# Nanobody design against a DUF4440 domain-containing protein

The target is a DUF4440 domain-containing protein from Actinomycetes.

Target sequence: MSTDILSTVLDTWKAAVDAHEPERVAELFTEDAIFQGLHPYSVGRAGVAAYYDAQPRGMTADYRIVETRRLAEDVVLGYAGVEFAFTDRPTLPVHLSVVARRTGDRWLIAHYQVSRL

Starting nanobody, numbered sequentially along the chain: QVQLQESGGGLVQAGGSLRLSCAASGSISSINSMGWYRQAPGKQREFVAISYGSSTLEAGSVKGRFTISRDNAKNTVYLQMNSLEPEDTAVYYCNVLAGRGAYWGQGTQVTVSA

Structure prediction before any mutation:
Amino acid sequence: MSTDILSTVLDTWKAAVDAHEPERVAELFTEDAIFQGLHPYSVGRAGVAAYYDAQPRGMTADYRIVETRRLAEDVVLGYAGVEFAFTDRPTLPVHLSVVARRTGDRWLIAHYQVSRL
Amino acid sequence: QVQLQESGGGLVQAGGSLRLSCAASGSISSINSMGWYRQAPGKQREFVAISYGSSTLEAGSVKGRFTISRDNAKNTVYLQMNSLEPEDTAVYYCNVLAGRGAYWGQGTQVTVSA
């Protein structure tokens, strides 16, 4: 089920984010992934790793999938609410649009973009 | 297509250890990841650990106590569970993401007594 595919990818993403392991987060992305957190976008794994490395330690993510679409046999689109919690500032709610693509034997994030609620 | 069989659950005293196994069989052409989830009574299923590519991750609540490992020749993933606490009591589910989709085992009960 496409929701299970997306949940597995996002649970792994959450675990790596919560652990402050930016290289592990980056491994979940394709080599050419378009990534936009709340800063200017980047392309590729190096930008993903740099973004999450720059986040404060203790930041955690909780997500809830709102919508899922199977756009192709090897492409899943997800739309999720995400809350980033911090030790020293208010929780930040965003919405996340994510596209996971099967590349070889891996389901990887090809596109990740957040927006404020 | 893919069948998953968990084993190694049981009853153990707090502070004890268990080793869970999950063997994958069937049409296994490519495996993206193998991992573990758990569901305690009255709670939602939660992520425990995953082996993906050459990497592993354990959830923060079990990090340092639980270790995931994988034997690719046997298509089997293991969860070594040390320093068990009553809060670890749950049904543990194997999860496999393979090229055609996501697959779940039927679960194995782990009960940790005080």
């Amino acid at each position: 089920m496409s929701t299970d595919i997306l949940s597995t990818v996002l649970d792994t993403w959450k675990a790596a984010v919560d652990a402050h392991e930016p290289e592990r987060v980056a491994e979940l992305f394709t080599e050419d992934a378009i990534f936009q957190g709340l800063h200017p976008y980047s392309v590729g794994r190096a930008g993903v790793a740099a973004y999450y490395d720059a986040q404060p330690r203790g930041m955690t993510a909780d997500y809830r999938i709102v919508e899922t679409r199977r756009l192709a046999e090897d492409v899943v689109l997800g739309y999720a609410g995400v809350e980033f919690a911090f030790t020293d500032r208010p929780t930040l709610p965003v919405h996340l649009s994510v596209v996971a693509r099967r590349t070889g034997d891996r389901w990887l994030i090809a596109h990740y973009q957040v927006s404020r609620l | 297509q893919v069948q998953l069989q968990e084993s190694g659950g049981g009853l153990v005293q707090a502070g004890g250890s268990l080793r869970l196994s999950c063997a994958a069989s069937g049409s296994i052409s490519s495996i993206n990841s193998m991992g573990w989830y758990r569901q305690a009574p009255g709670k939602q299923r939660e992520f425990v650990a995953i082996s993906y590519g050459s990497s592993t991750l354990e959830a923060g609540s079990v990090k340092g106590r639980f270790t995931i490992s994988r034997d690719n020749a046997k298509n089997t993933v293991y969860l070594q569970m040390n320093s068990l606490e009553p809060e670890d009591t749950a049904v543990y589910y194997c999860n496999v993401l393979a090229g055609r989709g996501a697959y779940w085992g039927q679960g194995t009960q782990v009960t940790v007594s005080a």

All structures and effects come from a model's prediction and scoring of the interface, and none is confirmed by experiment.

## Step 1

Problem: What do Ala98Trp and Arg100Tyr, both in the nanobody's CDR3, do to the starting design?

Solution: They are predicted to boost binding, and this design becomes the parent. Neither original residue holds a steady contact, nor does Trp98. Tyr100 hydrogen-bonds through its backbone to target Arg70 and rests against Glu73, Asp74 and Arg102. This foothold may outweigh binder Ser30's lost contact with target Asp105, though neither swap is tested alone.

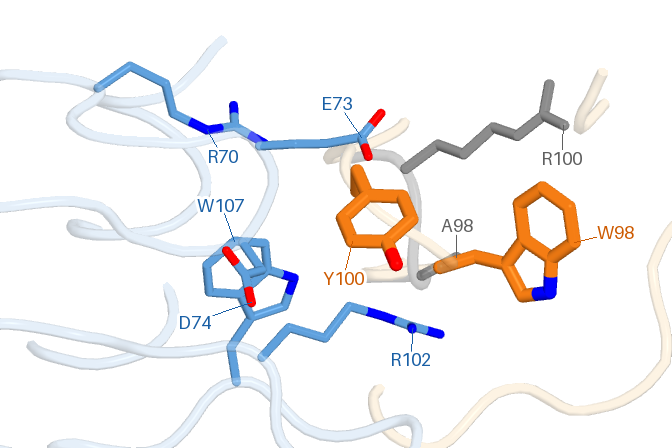
Arg100Tyr and Ala98Trp with target Arg70, Glu73, Asp74 and Arg102, showing old side chains in gray, new ones in orange and target residues in blue. Throughout, dashed lines are the polar contacts of just the one model drawn; only those that persist from model to model count as bonds in the text.

## Step 2

Problem: How does the parent respond to Tyr52Trp in CDR2 and Gly99Tyr in CDR3?

Solution: Predicted binding is far weaker, so the parent stays. Trp52 keeps tyrosine's contacts with target Thr12 and Leu28 and adds Arg24 and Glu27, while Tyr99 engages target Arg102 further. However, binder Asn95 and Tyr100 lose their hydrogen bonds to target Thr8 and Arg70. The added bulk may displace CDR3.

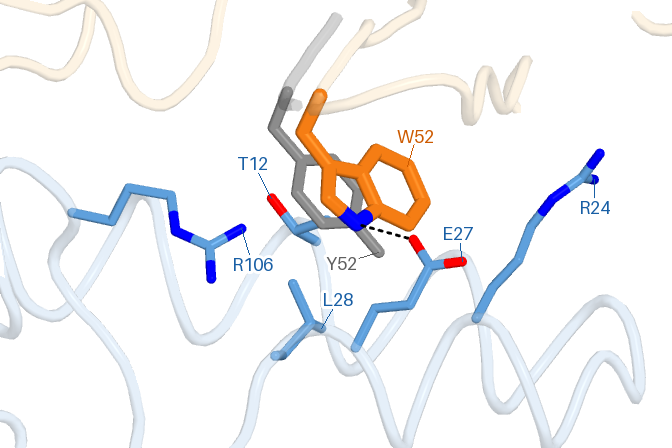
Tyr52Trp with target Thr12, Arg24, Glu27 and Leu28.

## Step 3

Problem: What happens with Ser33Arg in CDR1?

Solution: Computed binding goes down, and the swap is dropped. Serine grazes target Thr8, whereas arginine only brushes Val9 and Trp107. Binder Ile50 and Asn95 lose hold of target Thr12 and Thr8, suggesting that the long, charged side chain disturbs the fit against this helix.

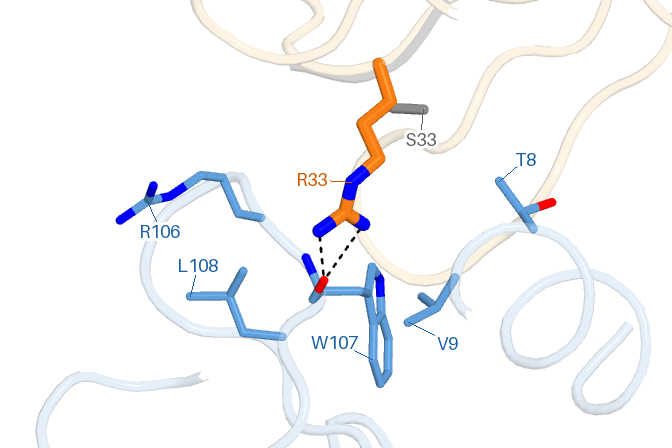
Ser33Arg with target Thr8, Val9 and Trp107.

## Step 4

Problem: What comes of Ser55Val in CDR2 together with Tyr100Arg?

Solution: The variant is inferior by the score and is set aside. Val55 lies against target Arg24 and Glu27 but cannot make serine's hydrogen bond to Glu27, although binder Ser54 gains one. Arg100 keeps the backbone bond to target Arg70 and forms salt bridges with Glu73 and Asp74. It also nears the positive Arg102, which may offset that attraction.

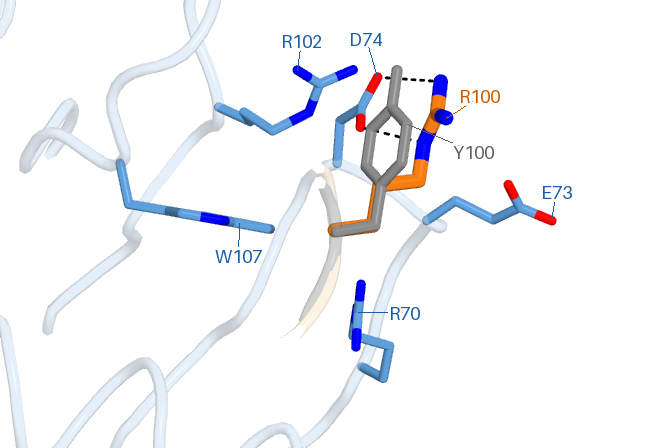
Tyr100Arg with target Arg70, Glu73, Asp74 and Arg102.

## Step 5

Problem: How do the CDR3 swaps Leu97Ile and Gly101Ala fare?

Solution: Predicted binding is about the same, and the parent is retained. Ile97 preserves leucine's contacts with target Ile5 and Thr8 but no longer reaches Trp107. Ala101, like glycine, only skims target Ile5. These modest nonpolar changes appear tolerable together.

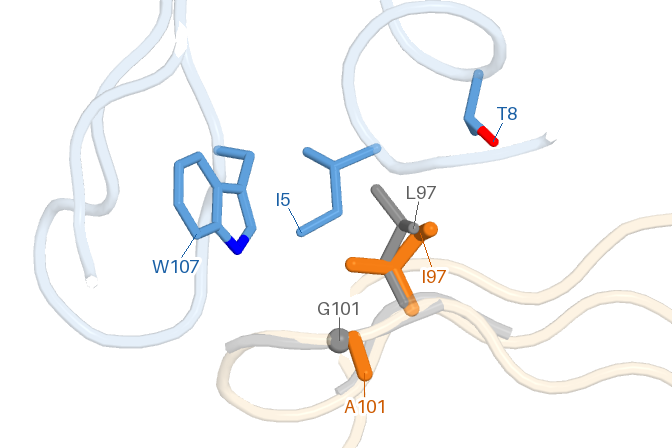
Leu97Ile and Gly101Ala with target Ile5, Thr8 and Trp107.

## Step 6

Problem: What is the effect of Ser33Thr with Gly99Ile?

Solution: This design is predicted to bind worse and is not kept. Thr33 has no stable contact. Ile99 leans on target Arg102 but retains only the Trp107 bond of glycine's two backbone hydrogen bonds. Binder Tyr100 leaves target Arg70, Glu73 and Asp74, a loss that new CDR2 contacts apparently cannot repay.

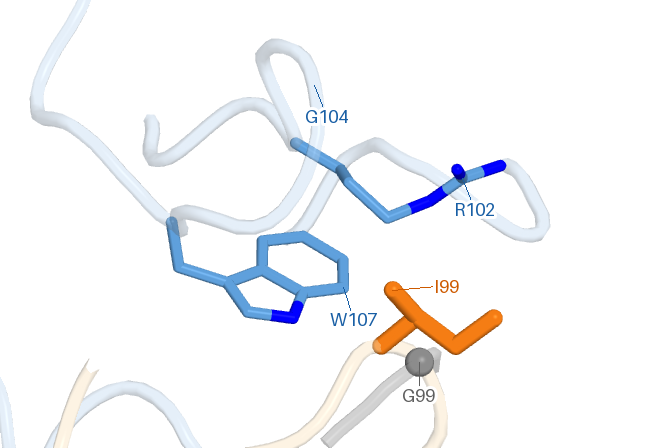
Gly99Ile with target Arg102 and Trp107.

## Step 7

Problem: What follows from Tyr100Glu and Ala102Met in CDR3?

Solution: Computed binding falls sharply, so the parent stands. The model cannot place the nanobody reliably, leaving no new contacts to interpret. Glutamate might be repelled by target Glu73 and Asp74, or methionine might be too large where alanine meets target Asp4.

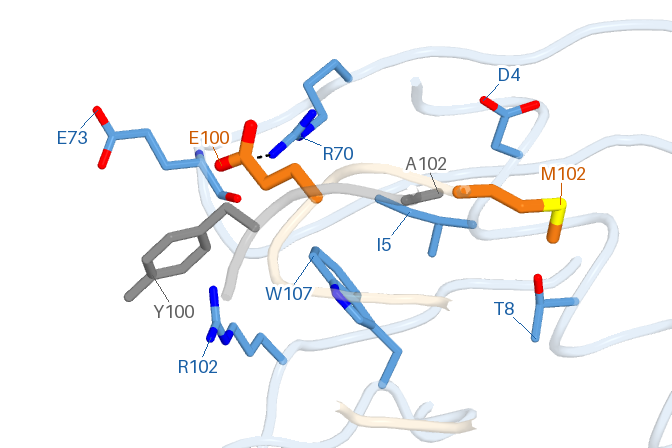
Tyr100Glu and Ala102Met with target Asp4, Arg70, Glu73 and Arg102.

## Step 8

Problem: How does CDR2 respond to Tyr52Arg and Ser55Asp?

Solution: The pair is predicted to diminish binding greatly and is discarded. Arg52 abandons target Thr12 and Leu28 to hydrogen-bond with the backbone of Trp107, to which binder Gly99 loses its bond. Asp55 gains a salt bridge with target Arg24, but replaces a hydrogen bond to Glu27 with probable repulsion.

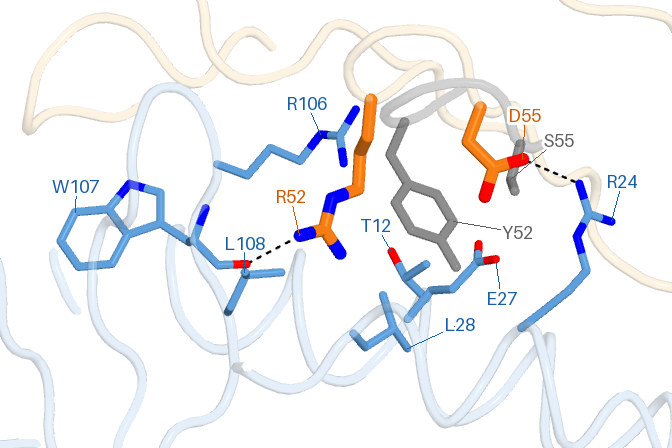
Tyr52Arg and Ser55Asp with target Thr12, Arg24, Glu27, Leu28 and Trp107.

## Step 9

Problem: What do Tyr52His and the CDR3 swap Asn95Leu do together?

Solution: Predicted binding is much weaker, and neither is adopted. His52 contacts target Arg106 instead of Thr12 and Leu28. Leu95 touches target Thr8 but lacks asparagine's hydrogen-bonding amide. CDR3 also loses contacts with target Trp107 and Asp4.

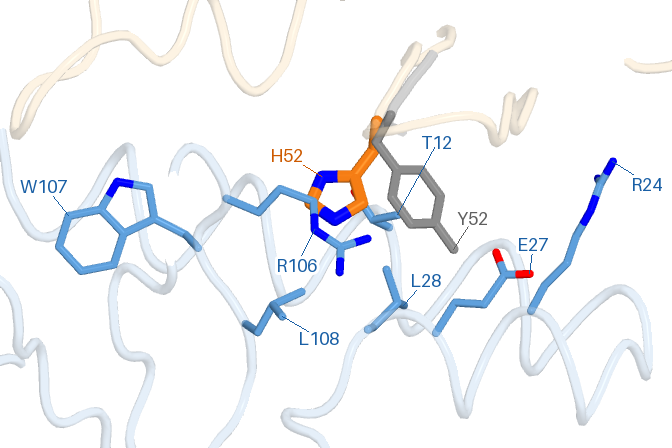
Tyr52His with target Thr12, Leu28 and Arg106.

## Step 10

Problem: What results from Ser33Lys with Gly101Asn?

Solution: The design is far inferior by the score, leaving the parent in place. Lys33 sits more fully against target Thr8 than serine does, and Asn101 still only grazes target Ile5. These contacts do not explain the drop.

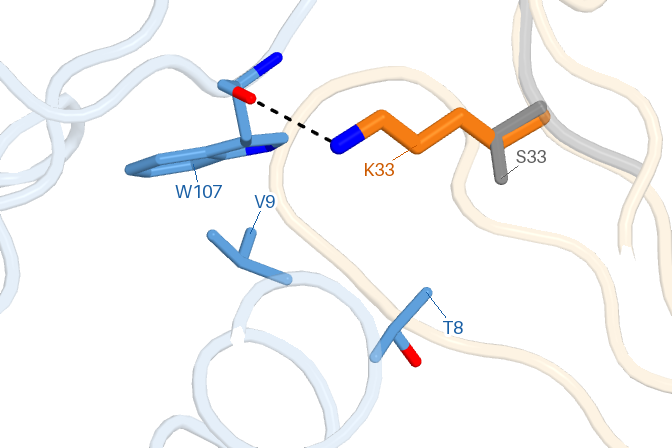
Ser33Lys with target Thr8, Val9 and Trp107.

## Step 11

Problem: What does Tyr52His do alone?

Solution: It is predicted to bind far worse and is dropped. Histidine again trades target Thr12 and Leu28 for Arg106, so this swap is enough to cause a large loss without Asn95Leu. Its smaller, more polar ring probably covers the helical patch less well than tyrosine's.

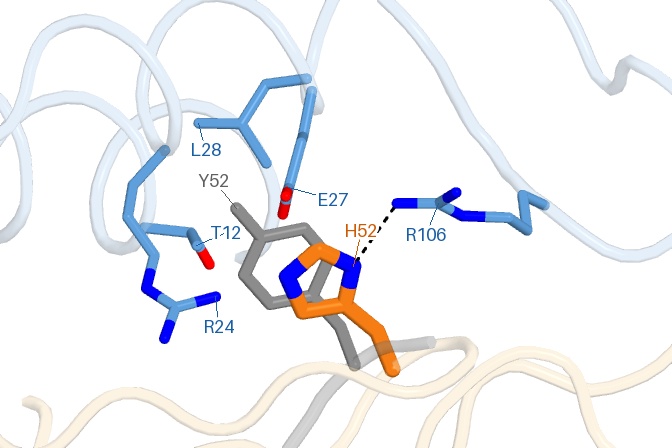
Tyr52His with target Thr12, Leu28 and Arg106.

## Step 12

Problem: How does Tyr52Glu fare alongside Tyr100Lys?

Solution: Computed binding goes down steeply, and the parent remains. Glu52 forms a salt bridge with target Arg106 but gives up Thr12 and Leu28. Lys100 keeps target Arg70 and Glu73 while losing Asp74 and Arg102. A charge pair seems a poor substitute for the lost packing.

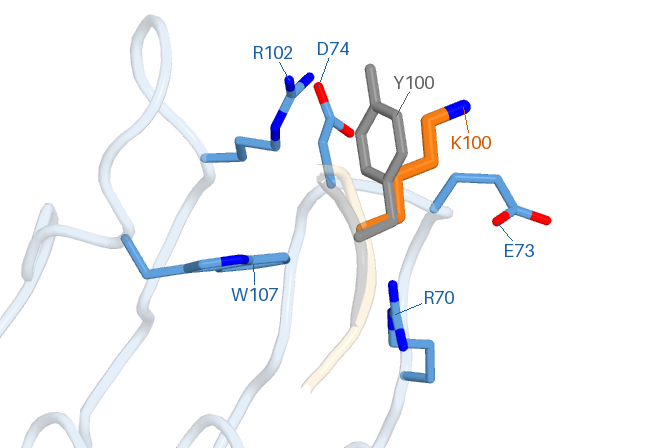
Tyr100Lys with target Arg70, Glu73, Asp74 and Arg102.

## Step 13

Problem: What happens with Leu57Ile in CDR2 and Tyr100Ala?

Solution: Predicted binding is stronger, making this the new parent. Ile57 covers target Ala15 and Ala16, as leucine does. Ala100 loses target Asp74 and Arg102 but keeps Glu73 and the backbone bond to Arg70, while binder Ser30 regains target Asp105. The foothold at position 100 evidently needs no ring, though the gain cannot be assigned to either swap.

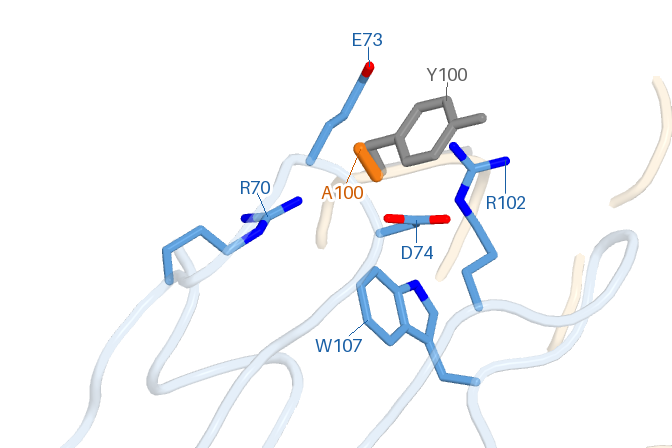
Tyr100Ala with target Arg70, Glu73, Asp74 and Arg102.

## Step 14

Problem: What does Gly99Pro do to this parent?

Solution: The variant is predicted to bind worse, so glycine stays. Pro99 keeps the backbone bond to target Trp107, adds one to Arg102 and touches Asp105. Yet binder Ala100 loses target Arg70 and Glu73, and binder Asn95 loses target Thr8. Tyrosine and isoleucine at 99 also accompany loss of the Arg70 bond, suggesting that the loop needs glycine's small size or flexibility.

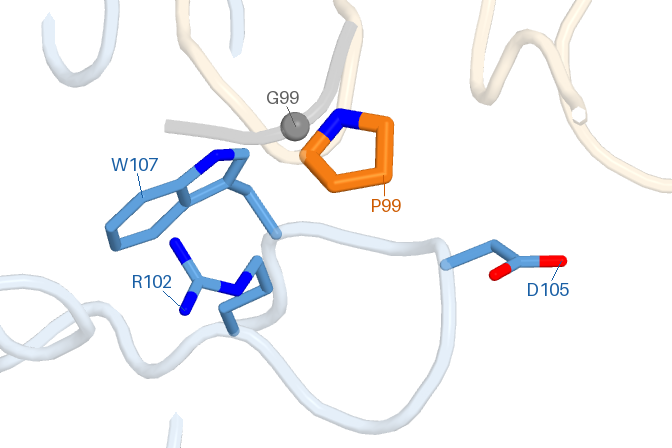
Gly99Pro with target Arg102, Asp105 and Trp107.

## Step 15

Problem: What comes of Ser54Arg in CDR2 with Gly101Ile?

Solution: Together they greatly diminish predicted binding and are not kept. Arg54, like serine, only brushes target Glu27, forming no salt bridge. Ile101 loses glycine's faint contact with target Ile5, and binder Ser30 leaves target Asp105. These small changes leave the size of the loss unexplained.

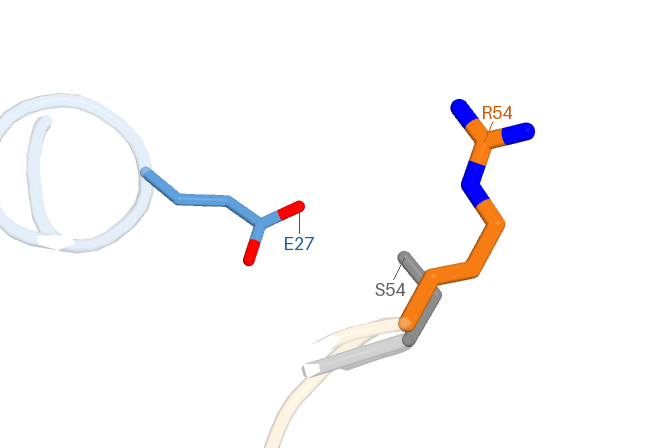
Ser54Arg with target Glu27.

## Step 16

Problem: How do Glu58Gln in CDR2 and Leu97Met affect the parent?

Solution: Predicted binding is far weaker, and both are dropped. Gln58 skims target Ala15 as glutamate does, and Met97 meets the same target Ile5, Thr8 and Trp107 as leucine. Methionine's greater flexibility could be a cost, but the contacts reveal no cause.

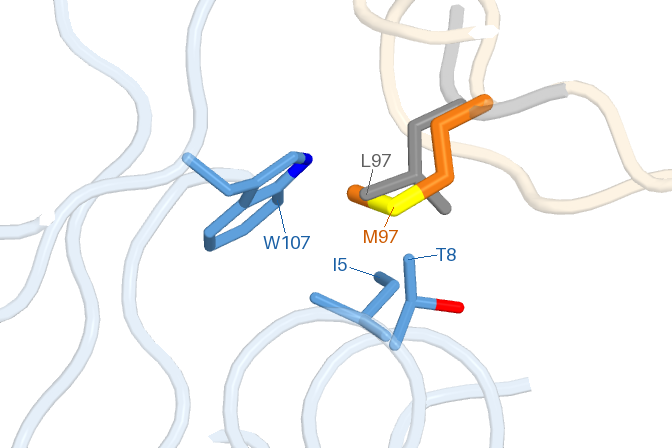
Leu97Met with target Ile5, Thr8 and Trp107.

## Step 17

Problem: What is the effect of Ile31Gly in CDR1?

Solution: Computed binding goes up, and this design becomes the parent. Isoleucine has no steady contact, while glycine lightly touches target Asp105 and Arg106. Binder Ser29 gains a hydrogen bond to target Asp105 as binder Ser30 and Asn32 release Asp105 and Arg106, respectively. Glycine probably lets CDR1 settle into a more suitable shape.

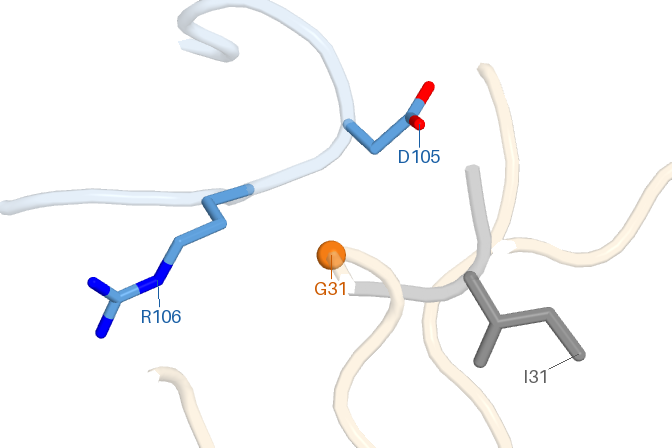
Ile31Gly with target Asp105 and Arg106, with the old binder laid onto the new pose.

## Step 18

Problem: What do Ile50Gln and Ser54Tyr do in CDR2?

Solution: Predicted binding is essentially unchanged, so the parent stays. Gln50 rests on target Thr12 as isoleucine does, and binder Phe47 joins it. Tyr54 keeps the backbone bond to target Glu27 but loses the side-chain bond serine makes in this parent. Either both swaps are tolerated or their effects cancel.

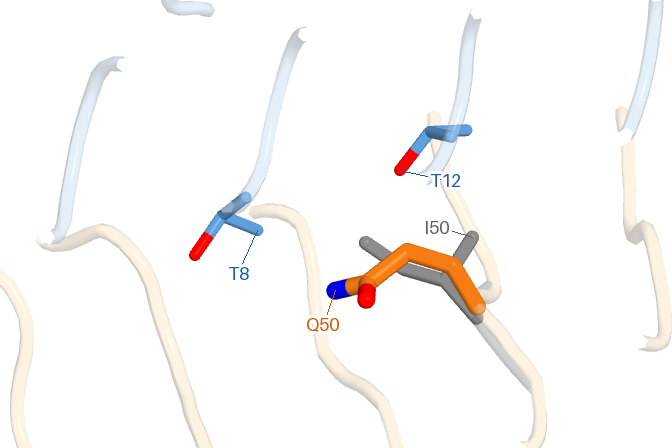
Ile50Gln with target Thr8 and Thr12.

## Step 19

Problem: What happens with Glu58Ala?

Solution: Computed binding holds about level, and the swap is not adopted. Both residues only graze target Ala15, so the negative charge here seems to contribute little.

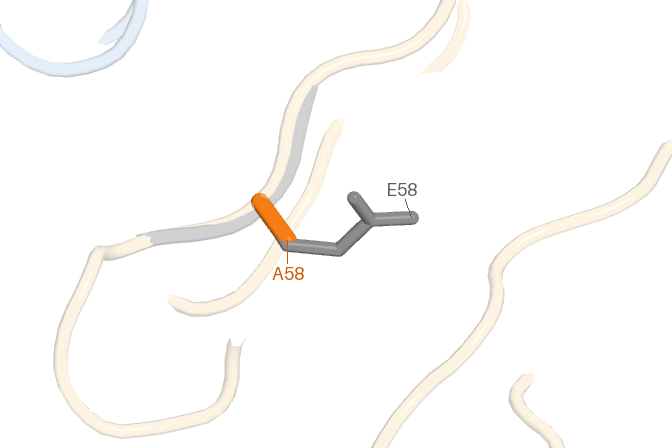
Glu58Ala, with no target residue close enough to be drawn.

## The best design

The design from step 17 is best overall, carrying Ile31Gly, Leu57Ile, Ala98Trp and Arg100Ala. It is predicted to bind far better than the start, with a confidently modelled interface.

Final sequence: QVQLQESGGGLVQAGGSLRLSCAASGSISSGNSMGWYRQAPGKQREFVAISYGSSTIEAGSVKGRFTISRDNAKNTVYLQMNSLEPEDTAVYYCNVLWGAGAYWGQGTQVTVSA

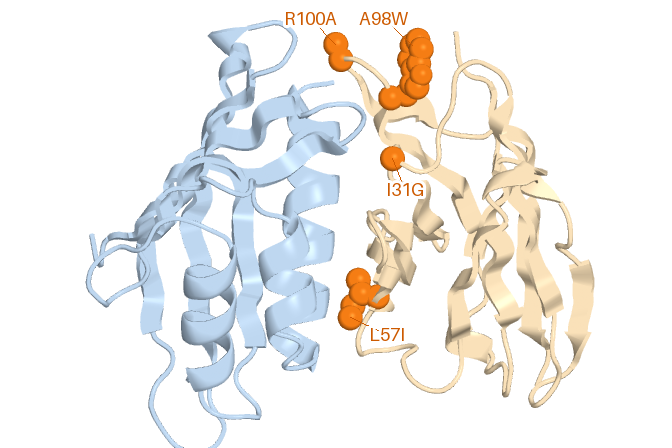
The final complex, with the target pale blue, the binder pale orange and side chains that differ from the start as orange spheres.

## What this target wants

On the target's helices, the predictions favor tyrosine at binder position 52, covering target Thr12, Arg24, Glu27 and Leu28. They favor branched nonpolar residues at 57, against target Ala15 and Ala16, and at 97, against target Ile5 and Thr8. Hydrogen bonds complete this face: binder Asn95 to target Thr8, binder Ser54 and Ser55 to target Glu27, and framework Tyr37 and Trp104 to target Asp11 and Asp4.

Along the target's strands and loops, the predictions favor small residues and backbone bonding. Binder Gly99 bonds to target Arg102 and Trp107, binder Ala100 bonds to target Arg70, and binder Gly31 appears to help CDR1 reach target Asp105.

The predictions disfavor histidine at binder position 52, arginine at 33 and proline at 99, each tested alone. Paired swaps also caution against other replacements at those positions, anything larger than alanine at 101, and adding salt bridges at the expense of existing packing or hydrogen bonds.